Student: The target is methylated-DNA--protein-cysteine methyltransferase from Selenomonas: MIAYAFYESPFGLLKIGVANGKVILIGMVPKADTVSQPTPLSAEVYRQLQEYFAGQRTVFTIPYAFQGTSFQQAVWAQIAKIPYGRTVTYKDIAQAIGKPRAFQATGRAVGANPLTILIPCHRVVGSNGEMTGYAYGLEMKKTLLDLESTSSITCHNTLSHR

The starting nanobody, numbered sequentially along its chain, is: QVQLVESGGGLVQAGGSLRLSCAASGFIDSIIIMAWFRRAPGKEREFVAAIFTRTGVTFYTDSVKGRFTISRDHAKNTVSLQMNSLRPEDTAVYYCATRQGGGGYDYWGQGTRVTVSA

Every structure and binding effect here is a computational prediction, not a measurement.

The first round is V57Y. Binder Val57 rests against target Phe11, Glu139 and Thr143. Does the variant retain less predicted affinity than the starting design?

Tutor: Yes, far less is predicted, and no reliable binding pose emerges. Tyrosine may be too bulky for valine's niche.

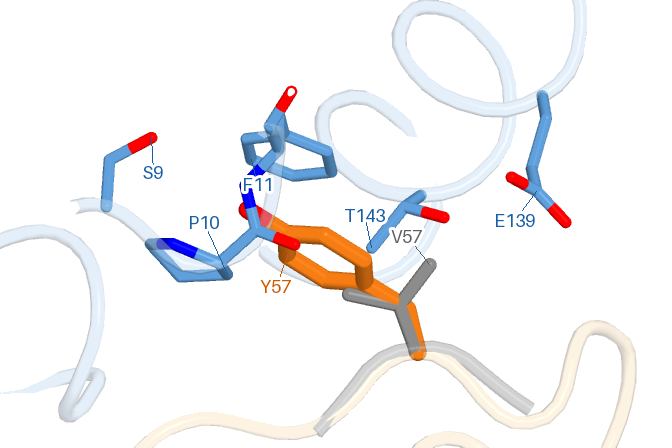
V57Y overlaid on the earlier pose, with the old side chain gray, the new one orange, and target residues including Phe11, Glu139 and Thr143 blue. Here and below, any dashes link polar atoms that lie close in one sampled model; the description keeps to bonds found in a majority of the models.

Student: Binder Gly102 grazes target Thr150, and binder Tyr105 grazes target Ala54. Does G102M+Y105F reduce binding?

Tutor: Yes, predicted binding falls sharply, with no dependable pose. Glycine's flexibility or tyrosine's hydroxyl could matter, but the two changes can't be separated.

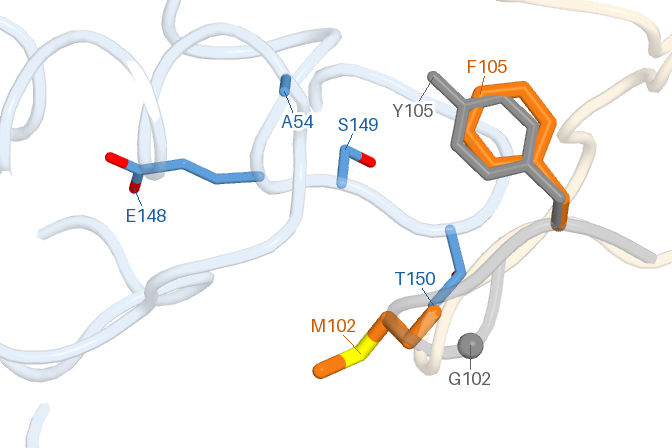
G102M+Y105F overlaid on the earlier pose, near target Ala54 and Thr150.

Student: Binder Ile32 touches target Asp146, while binder Arg54 forms a salt bridge with it and lies against the target's like-charged Lys142. Is I32L+R54H a poorer binder?

Tutor: Yes, it is predicted to be much poorer, and its placement is uncertain. Histidine, shorter and mostly neutral, probably loses the salt bridge, though leucine may contribute.

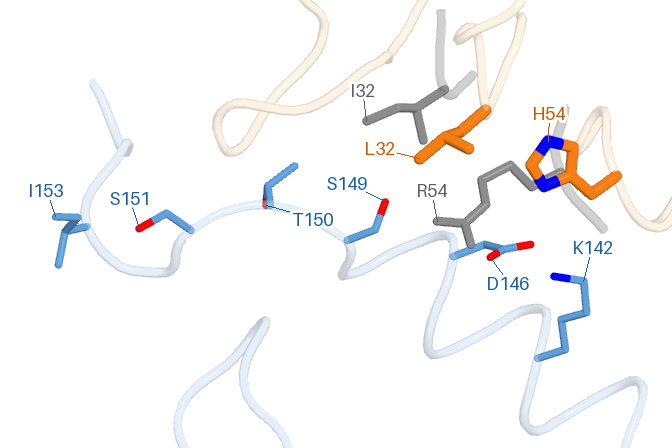
I32L+R54H near target Lys142 and Asp146.

Student: Binder Thr55 hydrogen-bonds to target Thr143 and touches Glu139 and Lys142, beside binder Val57's niche. Does T55R+V57I compromise binding?

Tutor: Yes, modelled binding suffers badly, leaving no clear pose. Arginine might repel target Lys142, or isoleucine might crowd the niche.

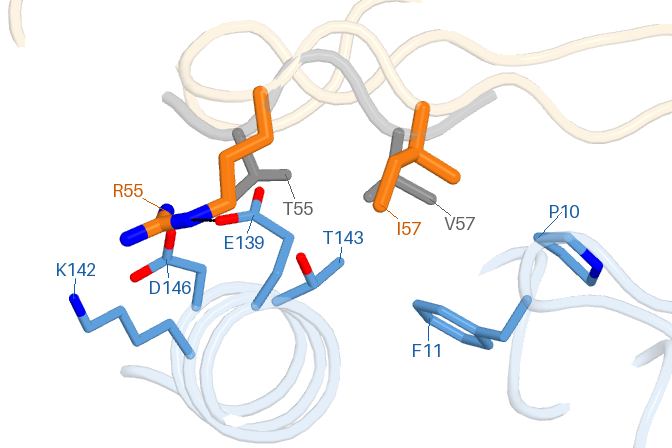
T55R+V57I near target Phe11, Glu139, Lys142 and Thr143.

Student: T55H changes only that hydrogen-bonding threonine. Does it retain less affinity?

Tutor: Yes, computed affinity is far lower, with no trustworthy pose. A small hydroxyl side chain probably fits against this target helix better than a ring.

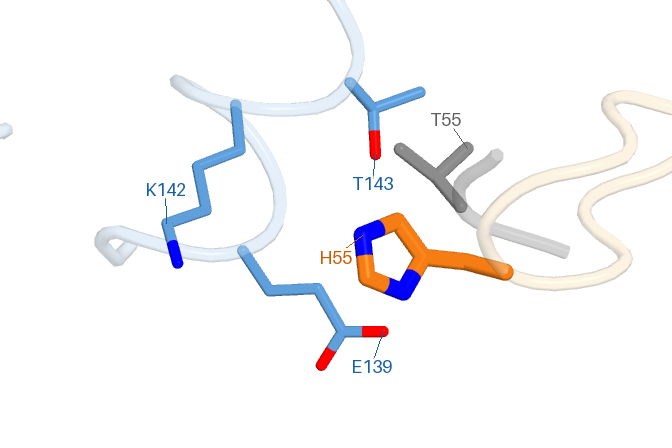
T55H beside target Glu139, Lys142 and Thr143.

Student: G102Q replaces the binder glycine that skims target Thr150. Does it reduce binding?

Tutor: No, predicted binding holds. The pose shifts and glutamine finds no lasting partner, so it seems to add nothing. The starting design remains the running best.

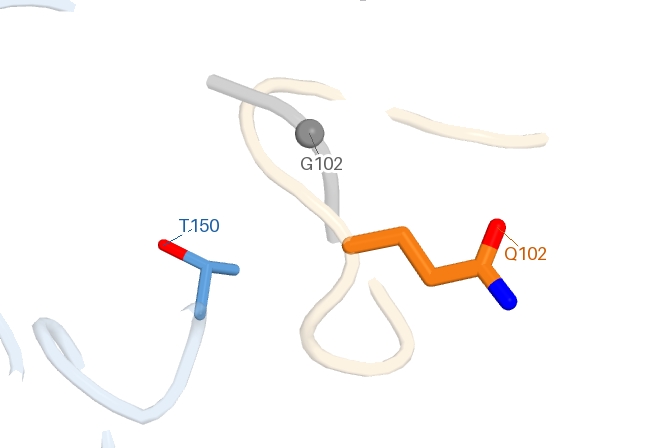
G102Q with target Thr150.

Student: Binder Phe52 lies against target Thr143 and Leu147, and binder Gly101 shares a backbone hydrogen bond with target Thr150. Is F52Y+G101P a poorer binder?

Tutor: No, it is predicted to be about equivalent, and isn't kept. Tyr52 retains those contacts and adds a hydrogen bond to the backbone of target Phe53, while Pro101 only brushes target Ser149, Thr150 and Ser151. Binder Val57 loses target Glu139, and binder Arg99 loses its bond to target Leu147's backbone. Gains and losses may cancel.

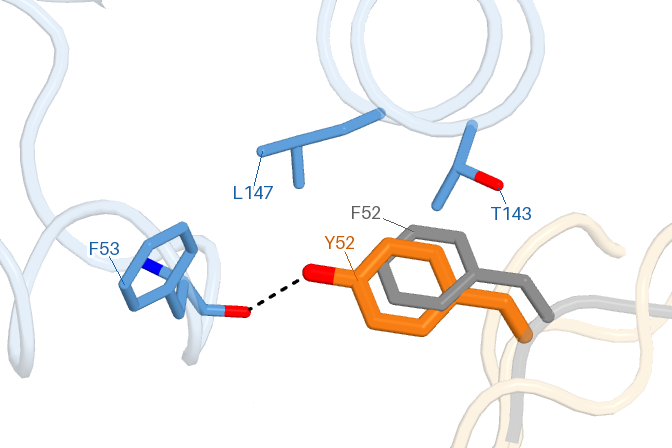
F52Y with target Phe53, Thr143 and Leu147.

Student: G101M replaces that same glycine, bonded to target Thr150. Does it compromise binding?

Tutor: Yes, severely in the prediction, with no convincing pose. A long side chain may keep the two backbones apart.

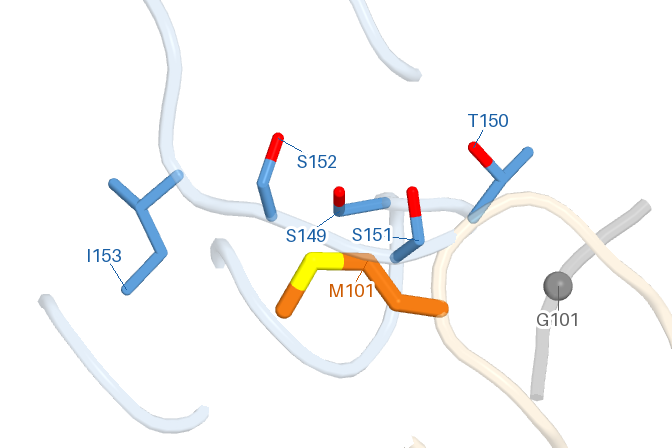
G101M overlaid on the earlier pose, near target Ser149, Thr150 and Ser151.

Student: Binder Phe59 nestles among target Pro10, Gln50, Phe53 and Ala54. Does F59K retain less affinity?

Tutor: Yes, far less is expected, and the pose is unresolved. This largely nonpolar patch probably suits an aromatic ring better than a charge.

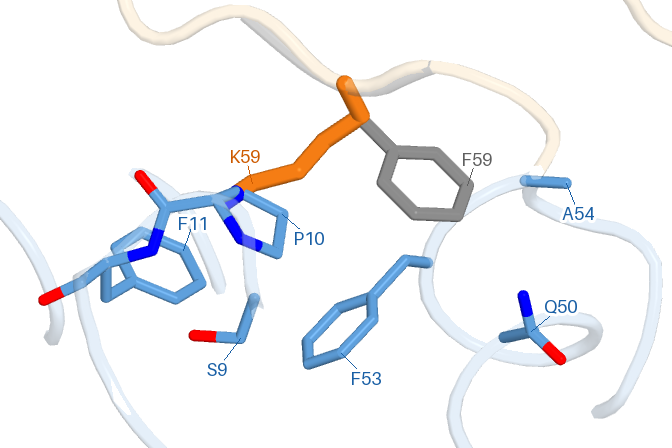
F59K overlaid on the earlier pose, near target Pro10, Gln50, Phe53 and Ala54.

Student: V57T alters the binder valine against target Phe11, Glu139 and Thr143. Does it reduce binding?

Tutor: Yes, predicted binding drops steeply, without a reliable pose. Threonine is nearly valine's shape, so its polarity is the likely problem.

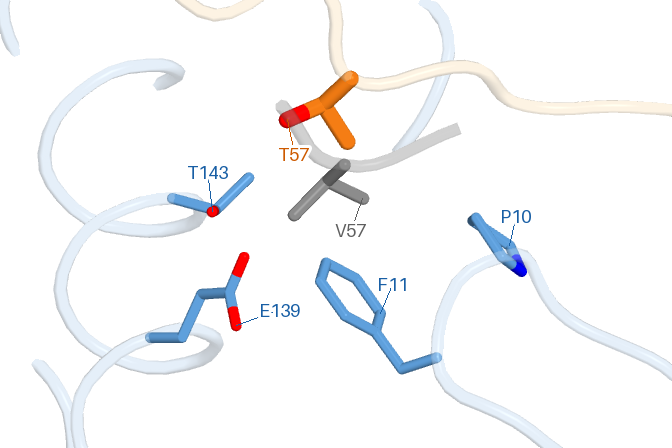
V57T beside target Phe11, Glu139 and Thr143.

Student: Binder Arg99 hydrogen-bonds to the backbone of target Leu147. Is R99K a poorer binder?

Tutor: No, it is a better predicted binder and becomes the running best. Lys99 settles against target Gly55. Its slimmer tip may fit more easily while keeping the charge, though the contacts don't clearly explain the gain.

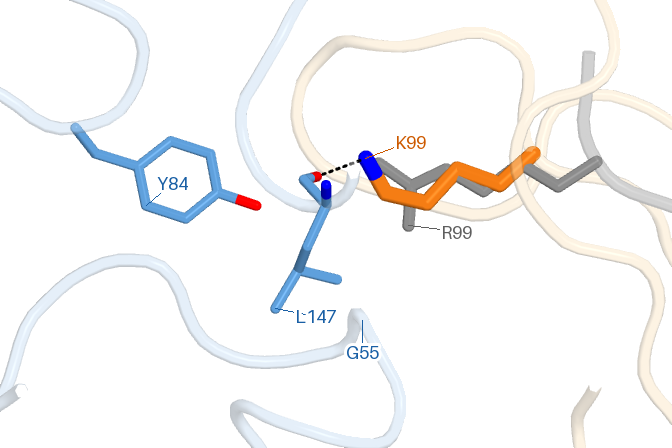
R99K with target Gly55, Tyr84 and Leu147.

Student: Binder Ile32 leans on target Asp146, and binder Gly101 now only skims target Ser149, Thr150 and Ser151. Does I32V+G101P compromise binding?

Tutor: No, it's a predicted improvement, and both changes join R99K. Val32 just grazes target Asp146, and Pro101 grazes target Ser149, so contacts explain little. Proline may stiffen the CDR3 loop usefully, but neither change can be credited alone.

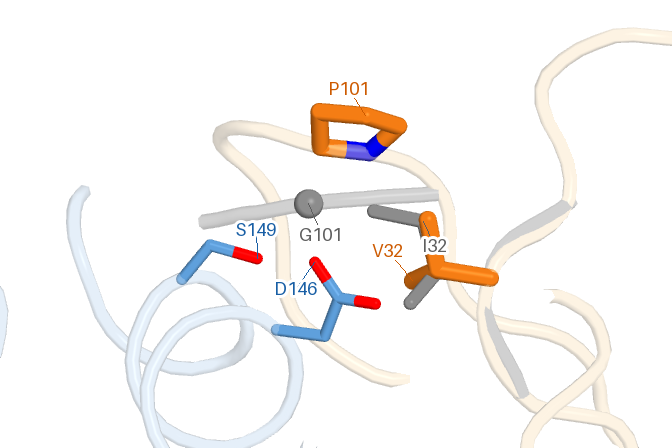
I32V+G101P near target Asp146 and Ser149, with the old binder overlaid on the new pose.

Student: Binder Phe52 still meets target Thr143 and Leu147. Does F52Y retain less affinity than this running best?

Tutor: No, it is predicted to hold more, and is carried forward. Tyr52 keeps the packing and again hydrogen-bonds to target Phe53's backbone. The added hydroxyl is the only change, so that bond is the likely reason.

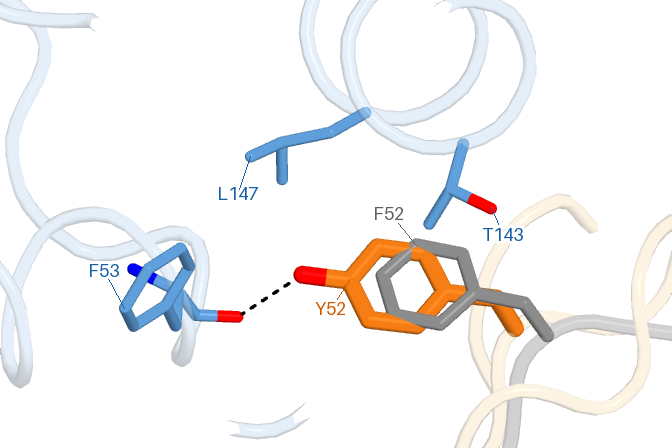
F52Y beside target Phe53, Thr143 and Leu147.

Student: Binder Gly103 has no consistent target contact. Does G103P reduce binding?

Tutor: No, computed binding holds, and the running best stays. Pro103 has no steady partner either, which may explain the tolerance. Binder Pro101 gains contact with target Ser152, without evident benefit.

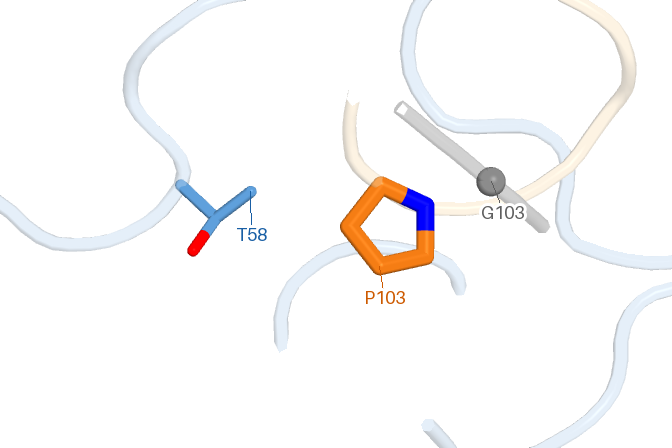
G103P with target Thr58, the old binder overlaid on the new pose.

Student: Binder Arg54 still has its salt bridge to target Asp146. Is R54L a poorer binder?

Tutor: Yes, a far poorer one by prediction. Leu54 touches target Lys142 and Asp146 but cannot pair charges, and binder Val57 loses target Glu139. Packing apparently can't replace the salt bridge.

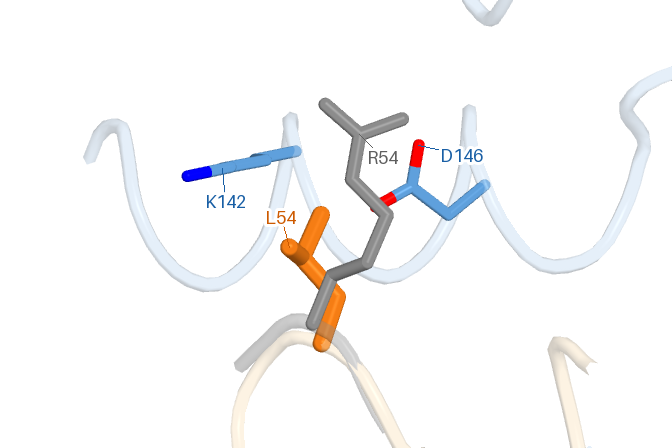
R54L beside target Lys142 and Asp146.

Student: Binder Val32 lightly touches target Asp146, Leu147 and Ser149, and binder Val57 sits against target Phe11, Glu139 and Thr143. Does V32D+V57L compromise binding?

Tutor: Yes, the predicted loss is large, with no settled pose. Aspartate may repel target Asp146, leucine may overfill valine's niche, or both.

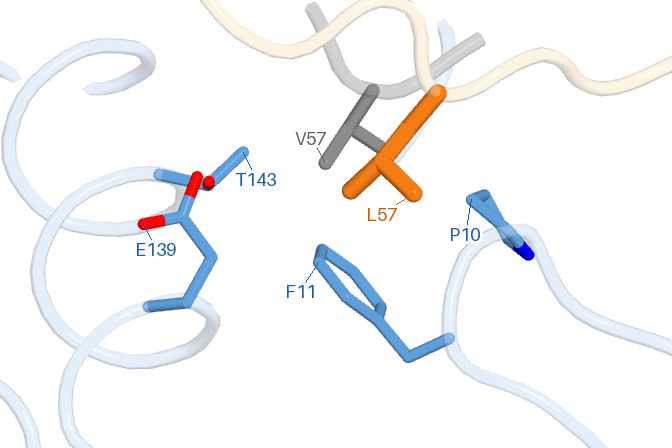
V57L with target Phe11, Glu139 and Thr143.

Student: Binder Tyr52 bonds to target Phe53 and covers Thr143 and Leu147. Does Y52Q retain less affinity?

Tutor: Yes, modelled affinity is much lower, and the placement is unreliable. Glutamine can hydrogen-bond but lacks the ring that phenylalanine and tyrosine share, so aromatic packing seems important.

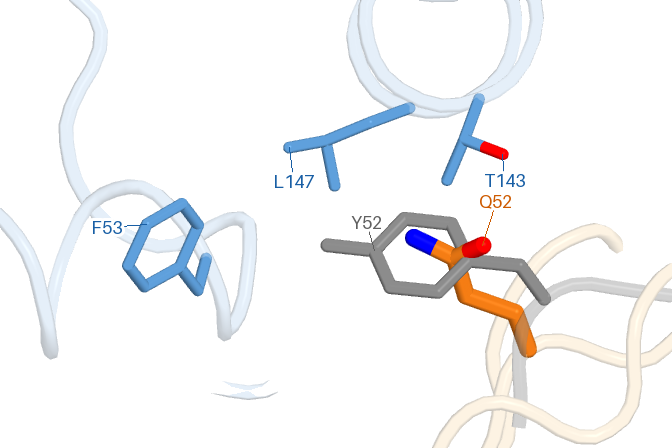
Y52Q beside target Phe53, Thr143 and Leu147.

Student: Binder Ile28 makes no sustained contact with the target. Does I28T reduce binding?

Tutor: No, predicted binding holds, and the change isn't kept. Binder Arg54 picks up contact with target Lys142, but Thr28 finds no stable partner, probably why it matters little.

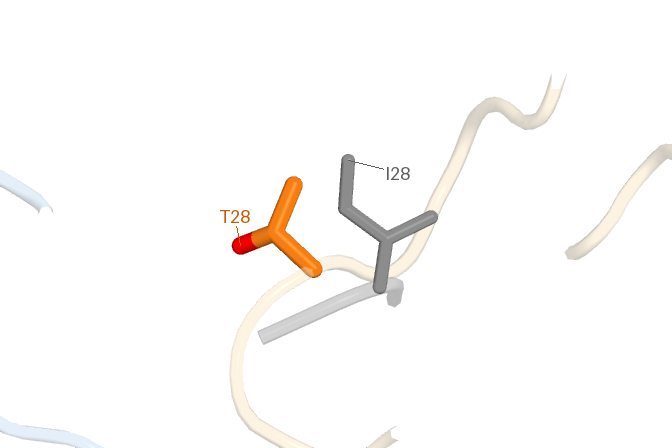
I28T, with the old binder overlaid on the new pose and no target residue close enough to draw.

Student: Which design is best overall?

Tutor: The one carrying I32V+F52Y+R99K+G101P, with a confidently modelled interface and far better predicted binding than the start: QVQLVESGGGLVQAGGSLRLSCAASGFIDSIVIMAWFRRAPGKEREFVAAIYTRTGVTFYTDSVKGRFTISRDHAKNTVSLQMNSLRPEDTAVYYCATKQPGGGYDYWGQGTRVTVSA

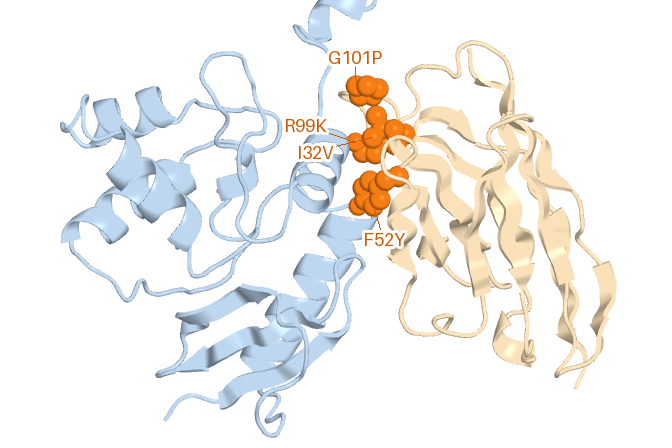
The whole final complex, with the target pale blue, the binder pale orange and the changed side chains as orange spheres.

Student: What does this target want from a binder?

Tutor: The predictions favor a closely fitted CDR2 loop. Binder position 52 wants an aromatic ring against target Thr143 and Leu147, preferably tyrosine, whose hydroxyl reaches target Phe53's backbone. Binder Arg54 supplies a positive charge for target Asp146, and binder Thr55 a small hydrogen-bonding partner for target Thr143. Binder Val57 gives compact, nonpolar packing by target Phe11, and binder Phe59 puts a ring on the patch around target Pro10 and Phe53.

In CDR3, they favor Lys99, which in the final model bonds to target Leu147's backbone, and Pro101, which rests on target Thr150, though its gain comes paired with Val32 in CDR1. Binder Gly102 and Tyr105 bond to the backbones of target Ser149 and Ala54, respectively. Framework contacts, such as binder Asp62 and Lys65 with target Tyr46, remain untested.

On the binder, the predictions argue against bulk or polarity at 57, larger side chains at 55, losing the charge at 54, removing the rings at 52 or 59, and methionine at 101.